Reshaping a minibinder against alpha-galactosidase

The surface of alpha-galactosidase that this binder covered ran from a cluster of loops, across a helix with both greasy and acidic side chains, to a group of strands and their connecting turns. The binder was a 64-residue miniprotein with two helices. All structures and effects on binding described here came from computer prediction, and none from a laboratory measurement.

Target sequence: MYKYLFICVILITLNALDNGLGRKPPMGWNPWNKYGCNINEEIVRQTADALVKTGLAAAGYIYLNLDDCWQSARDPATKKIIADPVKFPSGIPSLVQYVHSRGLKFGLYSDAGMQTCEGKPGSLGYEEIDAQTYAEWDIDYLKYDNCHTDGTSPKVRYPPMSAALMKQTKKIYFSMCEWGLEKPWLWAPPIANSWRTTGDISDHWYSFIAILEEQANLAQYAGPGQWNDPDMLEVGNGGMKTHEYQAHFALWAILKAPLLIGCDITNMSQDTKKILMNPEVIAVNQDSLGIQATRVKKVLTSEVWAAQVADNGAGVVAVLFNQASLQESITIEFDKLGISGDQNVRDLINQVELGVATVSYTTQVPARSVVMVKFRNARSEQ

Starting binder: MTKKEKKKKERKKQLKEIKEFIEELKKKHPNNSEKQRAKIRQIKKLQKIFKEFLFLLKKEEEEE

The two are predicted to dock like this:
Amino acid sequence: MYKYLFICVILITLNALDNGLGRKPPMGWNPWNKYGCNINEEIVRQTADALVKTGLAAAGYIYLNLDDCWQSARDPATKKIIADPVKFPSGIPSLVQYVHSRGLKFGLYSDAGMQTCEGKPGSLGYEEIDAQTYAEWDIDYLKYDNCHTDGTSPKVRYPPMSAALMKQTKKIYFSMCEWGLEKPWLWAPPIANSWRTTGDISDHWYSFIAILEEQANLAQYAGPGQWNDPDMLEVGNGGMKTHEYQAHFALWAILKAPLLIGCDITNMSQDTKKILMNPEVIAVNQDSLGIQATRVKKVLTSEVWAAQVADNGAGVVAVLFNQASLQESITIEFDKLGISGDQNVRDLINQVELGVATVSYTTQVPARSVVMVKFRNARSEQ
Amino acid sequence: MTKKEKKKKERKKQLKEIKEFIEELKKKHPNNSEKQRAKIRQIKKLQKIFKEFLFLLKKEEEEE
């Protein structure tokens, strides 16, 4: 058993970008879904402090990233990108030092085009100098977008930035954001740590389930150092109900998606905090095997997503997902999970044991909700 | 309102919500044709989901 798993992990690792990063999906925060361009140095400092004070950093959310709109211009003499002096009056290096002093990592954003999506200077034609600048600033993460291009394929525009980043002594997590165009899961693993598989998420139930549907056949391309990215979390932004956000978070966790929080963490509801900080759900995302869930069963609007986890080589986690607006009974047969015999069943969301099941597991799943369970072989004496 | 009528009303509400969201996604963004192509993929997924919800409603009506 472990020989096949070990061989698979080695093969996936040999295909991945060899920068030592993203061995597990990154967890952190990004301002875009909440703030858009209304970002500044004060918000970043307050968010860094909140990541620590709330316990989010201790739970694993250590990447504090910027998105679009931090830039103003390129220096005409040096060609270096300049941060907006009104939004970031202390400059990026000082802000990086602040964030690092809180035990966090800091990310930036650019674009494989002439301009970013919001019309700031892009990195096309400036990959070498920008990668050098990010390394000098001690940046840990780069999101690289796909707006305002010269019309060439992302397969042409993305590798130069990857190569430029790899020349630096400081290794930087490389996150491609080309929205799934030209099937990046086929060509991005050797050049990036993750790649967007979809267009942008919005804070809406039907956006979330459309994006989820796009993930159904991608699990084989994910593993340590190389992740499918179905876009950032909307949890806490107010456009969905608590149980819908719980479904969103649980499914992103089992998909091994990067978990980038997109809400105001300085003023979270208790429900938002409970969802984002559940250690048993996070542990599924951070599992050492790095196996992305597949959809193992679908009956109309009811689905089951499942993945093996490291739990002594025998653990399987399943998410029973009701997309419909009324409660549904969902059954998962153990032969669809590759498990047999008596199984101890643990509810990972509620963090309680549910007893023993044999052959299958059936439960009632409320409207637009999930039940997330781990199966483990029961002991012979139990 | 009976429990059966409430169930049917809720199914129809979902169909309306999906349709409205699809129409919102179809609105063009003249600034980026590649972003529009990504939206088209999401629209196709939502159209498939719509058919599944419609099938569920029709199946429940026949079982009445």

Residues numbered up to 64 belong to the binder, and all higher numbers to the target. In the starting model, the binder's first helix lay along Tyr206, Ser325 and Leu326. Its second stretched from Trp179, past Ala210 and Glu214, to Leu300. In each round, a script made changes to the best design so far, called the reference, and the result was compared with it.

Round 1. Here Lys6→Met + Gln14→Asp raised predicted binding. On the first helix, Gln14 had rested against Ala324 and Ser325 and hydrogen-bonded to the serine. Asp14 gave up the packing but kept the hydrogen bonding, and its negative charge allowed a salt bridge with Arg368 that neutral glutamine could not form. Position 6 had no lasting contact before or after. The bridge was therefore the likelier source of the gain, which came despite lost hydrogen bonds from Glu10 and Glu17. This design became the reference.

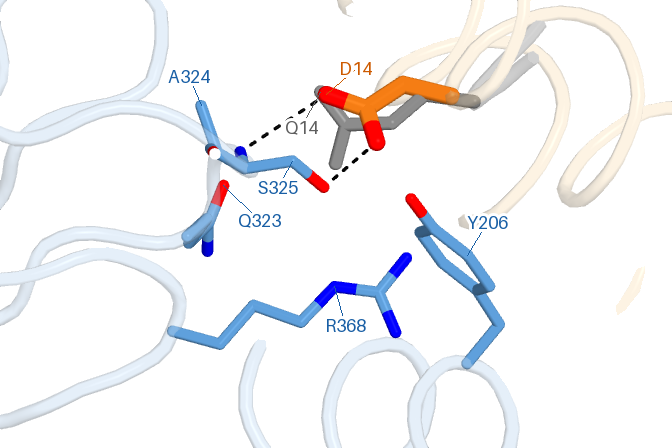
Gln14→Asp near Tyr206, Ser325 and Arg368, with the old side chain in gray, the new one in orange and target residues in blue. The close-ups each come from a single predicted structure, whose polar contacts are dashed; a bond that most other predictions lack is treated as absent in the text.

Round 2. If tested, Lys35→Val + Gln42→Met would be expected to come out about level with the reference. Both positions sat on the second helix. Valine leaned on Trp179 as lysine had, while methionine exchanged glutamine's hydrogen bond to the Gly199 backbone for a greasy contact with Ile211. That seemed an even trade, and the reference stayed.

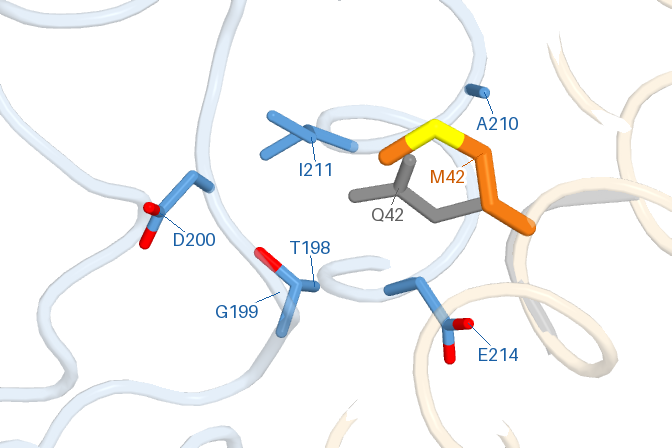
Gln42→Met with the target's Gly199, Asp200 and Ile211.

Round 3. Due to Asp14→Ala + Lys48→His, the modelled interaction was badly undermined. Alanine could neither hydrogen-bond to Ser325 nor pair with Arg368, and it only grazed Tyr206. On the second helix, Lys48 had formed a salt bridge with Glu213 while sitting near the like-charged Arg295, whereas histidine held no contact. Both sites lost a charge pair, so the blame could not be divided with certainty. The changes were dropped.

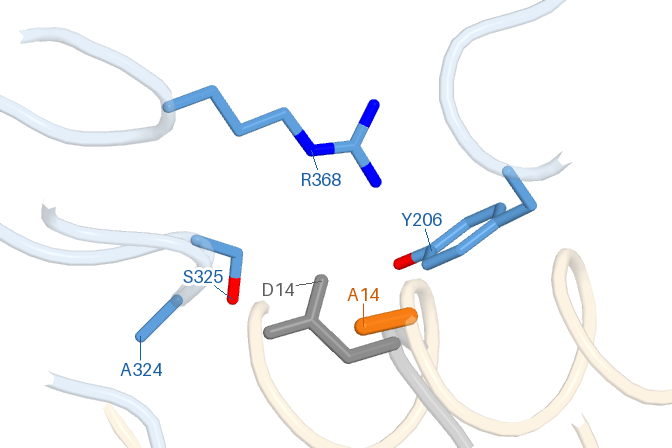
Asp14→Ala beside Tyr206, Ser325 and Arg368.

Round 4. For the Gln42→Thr + Glu52→Tyr variant, the predicted strength of binding persisted. The shorter threonine hardly reached Gly199 and lost the backbone hydrogen bond. Farther along the helix, Tyr52 replaced a salt bridge to Lys298 with packing on Leu300 and a hydrogen bond to its backbone. Gains and losses, including some elsewhere, apparently cancelled, and the reference was kept.

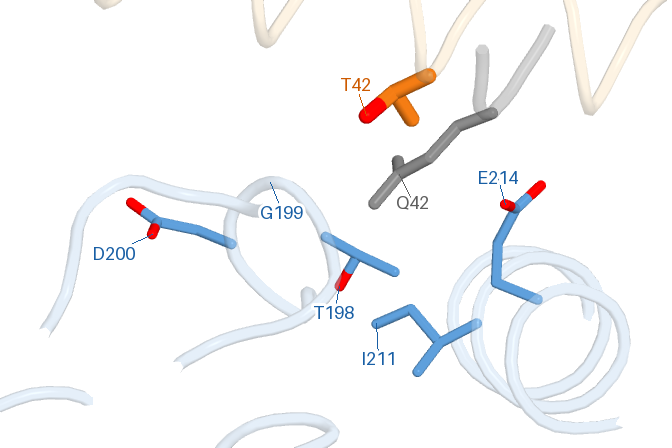
Gln42→Thr among Thr198, Gly199 and Asp200.

Round 5. With Phe55→Thr + Leu56→Asn, computed binding held steady. Near the end of the second helix, both smaller, polar replacements still touched Leu300, and Asn56 hydrogen-bonded to Thr301 where leucine had packed against it. This edge of the interface did not seem to need large hydrophobic side chains, but neither change was adopted.

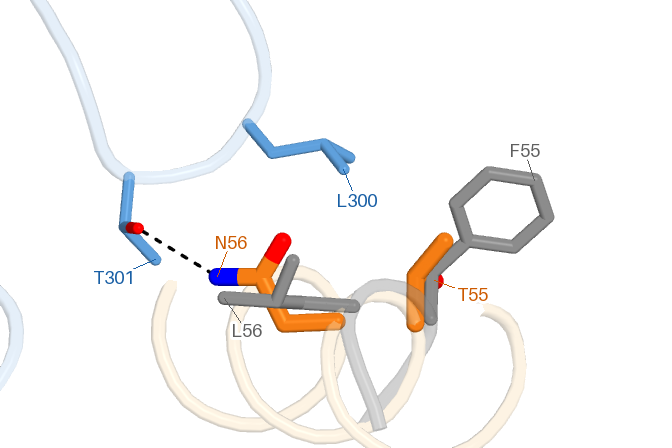
Phe55→Thr + Leu56→Asn next to Leu300 and Thr301.

Round 6. Here Glu10→Asp + Arg11→Ile + Lys48→Tyr raised predicted binding. Glu10 had lain against Leu326, while the shorter Asp10 packed on Ser325 and hydrogen-bonded to its side chain and backbone. Ile11 gave up arginine's contact with Leu326 and its salt bridge to Glu328, and Tyr48 lost both the attraction to Glu213 and the repulsion from Arg295. The binder shifted, with Asp14 leaving Ser325 and joining Glu17 in hydrogen bonding to Tyr206.

This rearranged polar network plausibly explained the gain, though no single change could be credited. Lys48 had proved dispensable here, which pointed to Asp14 as the costlier loss in round 3. The design became the new reference.

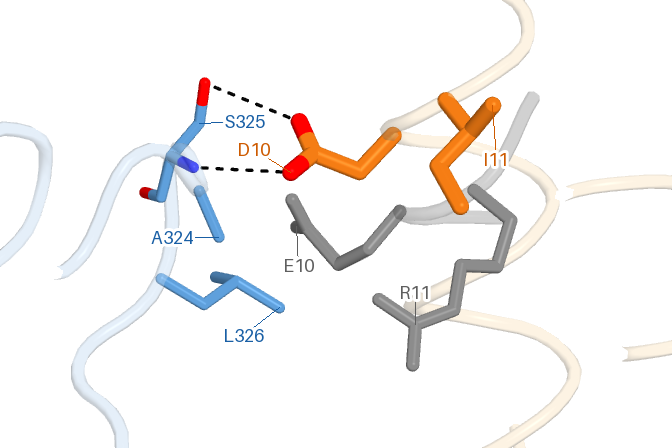
Glu10→Asp + Arg11→Ile near Ala324, Ser325 and Leu326, with the old binder laid onto the new pose.

Round 7. If tested, Glu52→His + Phe53→Tyr would be expected to fall far behind the reference. Glu52 no longer had a stable partner, and histidine found the Leu300 backbone. Phe53, however, had nestled against Lys298, Leu300 and Thr301, and tyrosine retained only Thr301. The binder moved, breaking Asp10's hydrogen bonds to Ser325. That distant disruption may have outweighed the local gain, and the pair was discarded.

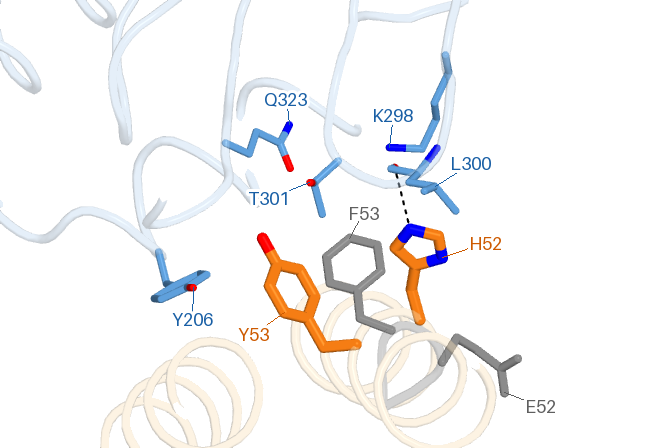
Glu52→His + Phe53→Tyr near Lys298, Leu300 and Thr301, with the old binder laid onto the new pose.

Round 8. Due to Glu17→Val + Phe21→Pro, the predicted interaction was severely weakened. Valine still touched Tyr206 but could not reproduce glutamate's hydrogen bond to it or the salt bridge with Arg368. Phe21 had covered His204, Tyr206 and Ser207, and proline reached none of them. Proline also lacks the backbone NH that holds a helix together, so it may have unsettled the first helix. Neither change was kept.

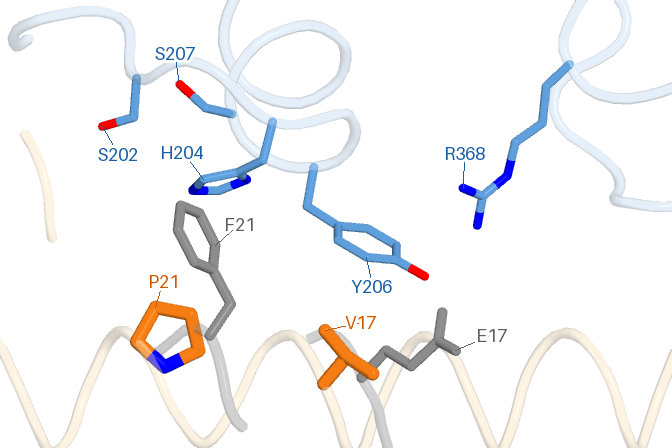
Glu17→Val + Phe21→Pro facing His204, Tyr206, Ser207 and Arg368.

Round 9. For the Leu46→Phe + Phe53→Tyr variant, the computed strength of binding shrank. In the middle of the second helix, Leu46 had fitted against Tyr206, Ile209 and Ala210. The bulkier phenylalanine lost Tyr206 and touched Glu213 instead, while nearby Gln42 and Ile43 lost contacts of their own. Tyr53 preserved the old packing and added hydrogen bonds to Lys298 and the Leu300 backbone, making a poor fit at 46 the more likely problem. The reference remained.

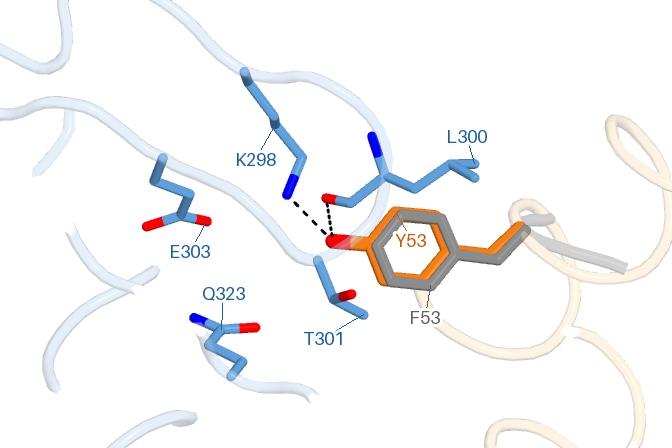
Phe53→Tyr with Lys298, Leu300 and Thr301.

Round 10. With Glu17→Trp + Leu46→Ser, predicted binding deteriorated sharply. Tryptophan lay against His204 and Tyr206 but sacrificed the hydrogen bond to Tyr206 and the bridge to Arg368. Serine touched Tyr206 and bonded to its backbone, yet left Ile209 and Ala210 without their hydrophobic partner. Either loss could have driven the decline, and both changes were set aside.

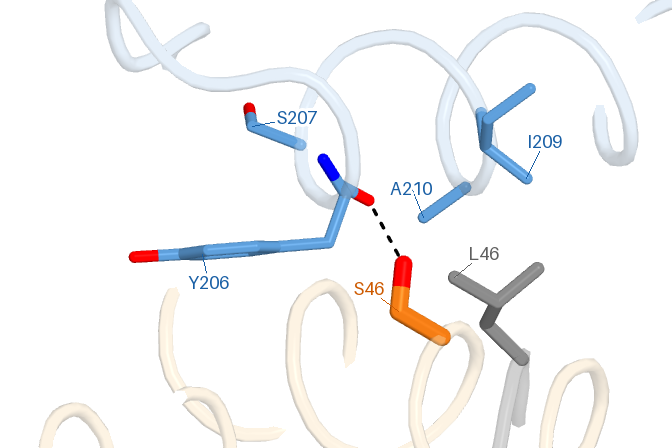
Leu46→Ser beside Tyr206, Ile209 and Ala210.

Round 11. Here Glu24→Lys + Lys45→Thr + Phe53→Tyr lowered modelled binding. Position 24, on the first helix, stayed clear of the target. Thr45 packed against the target's helix but reduced lysine's salt bridge with Glu214 to a hydrogen bond. Tyr53 left Lys298 and Leu300 for Gln323. As in round 7, the binder shifted and Asp10 let go of Ser325, and this time Asp14 also lost its hydrogen bond to Tyr206. The missing charge pair may have loosened the placement, and the design was not carried forward.

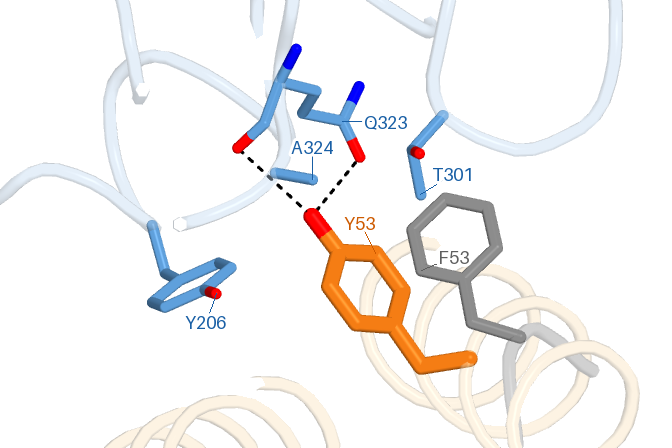
Phe53→Tyr near Thr301 and Gln323, with the old binder laid onto the new pose.

Round 12. If tested, Phe53→Tyr + Leu56→Val would be expected to roughly match the reference. Tyr53 stayed on Lys298, Leu300 and Thr301 with the extra hydrogen bonds seen in round 9, and Val56 reached Leu300, which Leu56 no longer did. Tyrosine could evidently be accommodated, strengthening the case against Phe46. The added contacts brought no clear benefit, so the reference stood.

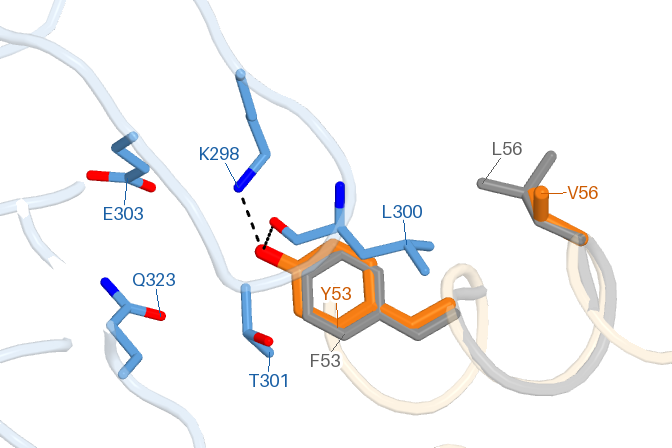
Phe53→Tyr + Leu56→Val against Lys298, Leu300 and Thr301.

Round 13. After Ala38→Ser + Phe53→Ile, the computed interaction was essentially undisturbed. Early in the second helix, serine packed against Trp179, which alanine had only brushed. Isoleucine kept just Leu300 of phenylalanine's partners, and Gln42 traded its backbone hydrogen bonds for packing on Ala210 and Glu214. An aromatic ring at 53 thus appeared optional in this combination. The reference was unchanged.

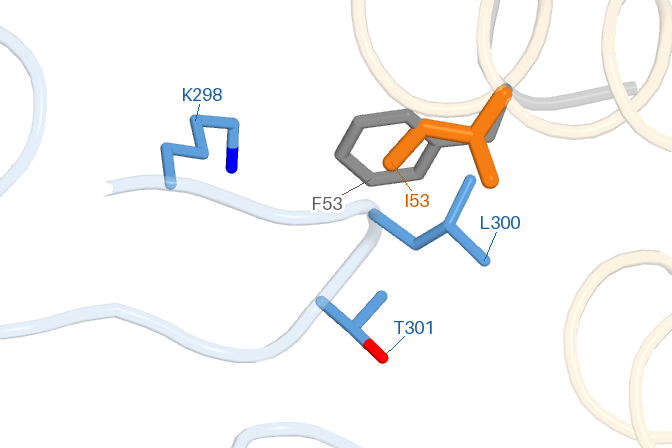
Phe53→Ile with Lys298, Leu300 and Thr301.

Round 14. For the Lys3→Tyr + Phe21→Leu + Glu52→His variant, predicted binding stayed about the same. Near the binder's N-terminus, Tyr3 packed against and hydrogen-bonded to Glu328, which lysine had scarcely reached. Leu21 lost Ser207 but still covered His204 and Tyr206, as proline had not. His52, like Glu52, held no contact, so histidine alone seemed unlikely to explain round 7. None of these changes was retained.

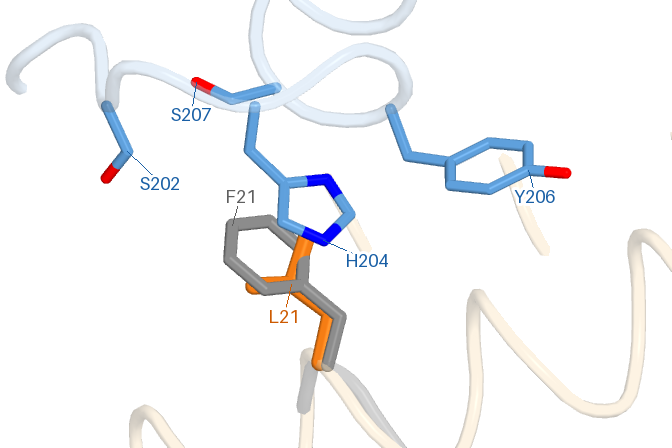
Phe21→Leu beside His204, Tyr206 and Ser207.

Round 15. With Lys27→Gly + Glu34→Pro + Phe53→Tyr, modelled binding held steady. Position 27, late in the first helix, was away from the target in both forms. Pro34 lost glutamate's packing on Leu181 and only skimmed Trp179, but it sat at the start of the second helix, where proline is usually easier to accept. Tyr53 made the same contacts as in round 12, and the reference was again kept.

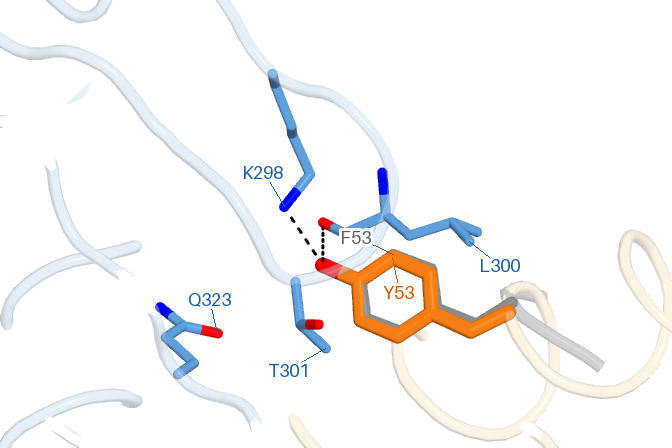
Phe53→Tyr among Lys298, Leu300, Thr301 and Gln323.

The best design overall came from round 6 and carried Lys6→Met + Glu10→Asp + Arg11→Ile + Gln14→Asp + Lys48→Tyr. It was predicted to bind better than the starting design, with a confidently modelled interface.

Final binder: MTKKEMKKKDIKKDLKEIKEFIEELKKKHPNNSEKQRAKIRQIKKLQYIFKEFLFLLKKEEEEE

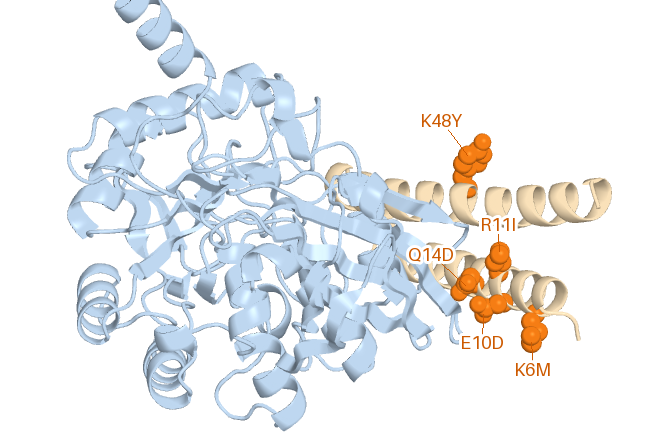
The whole final complex, with the target in pale blue, the binder in pale orange and the side chains that differ from the start as orange spheres.

The predictions favored an acidic face on the first helix: Asp10 bonded to Ser325, with Asp14 and Glu17 engaging Tyr206 and Arg368. Beside it, they favored a sizeable hydrophobic residue at 21, phenylalanine or leucine, over His204 and Tyr206. On the second helix, they favored a medium-sized aliphatic side chain, Leu46, against Tyr206, Ile209 and Ala210, and a positive Lys45 opposite Glu214. Position 53 accepted phenylalanine, isoleucine or, in some combinations, tyrosine against Leu300, while positions 42, 55 and 56 were forgiving.

The changes to avoid, all judged in combination with others, were removing the charge at 14, 17 or 45, putting proline at 21, and making position 46 either bulky or small and polar. Extra local contacts did not help predicted binding when they came with a shift that pulled Asp10 off Ser325.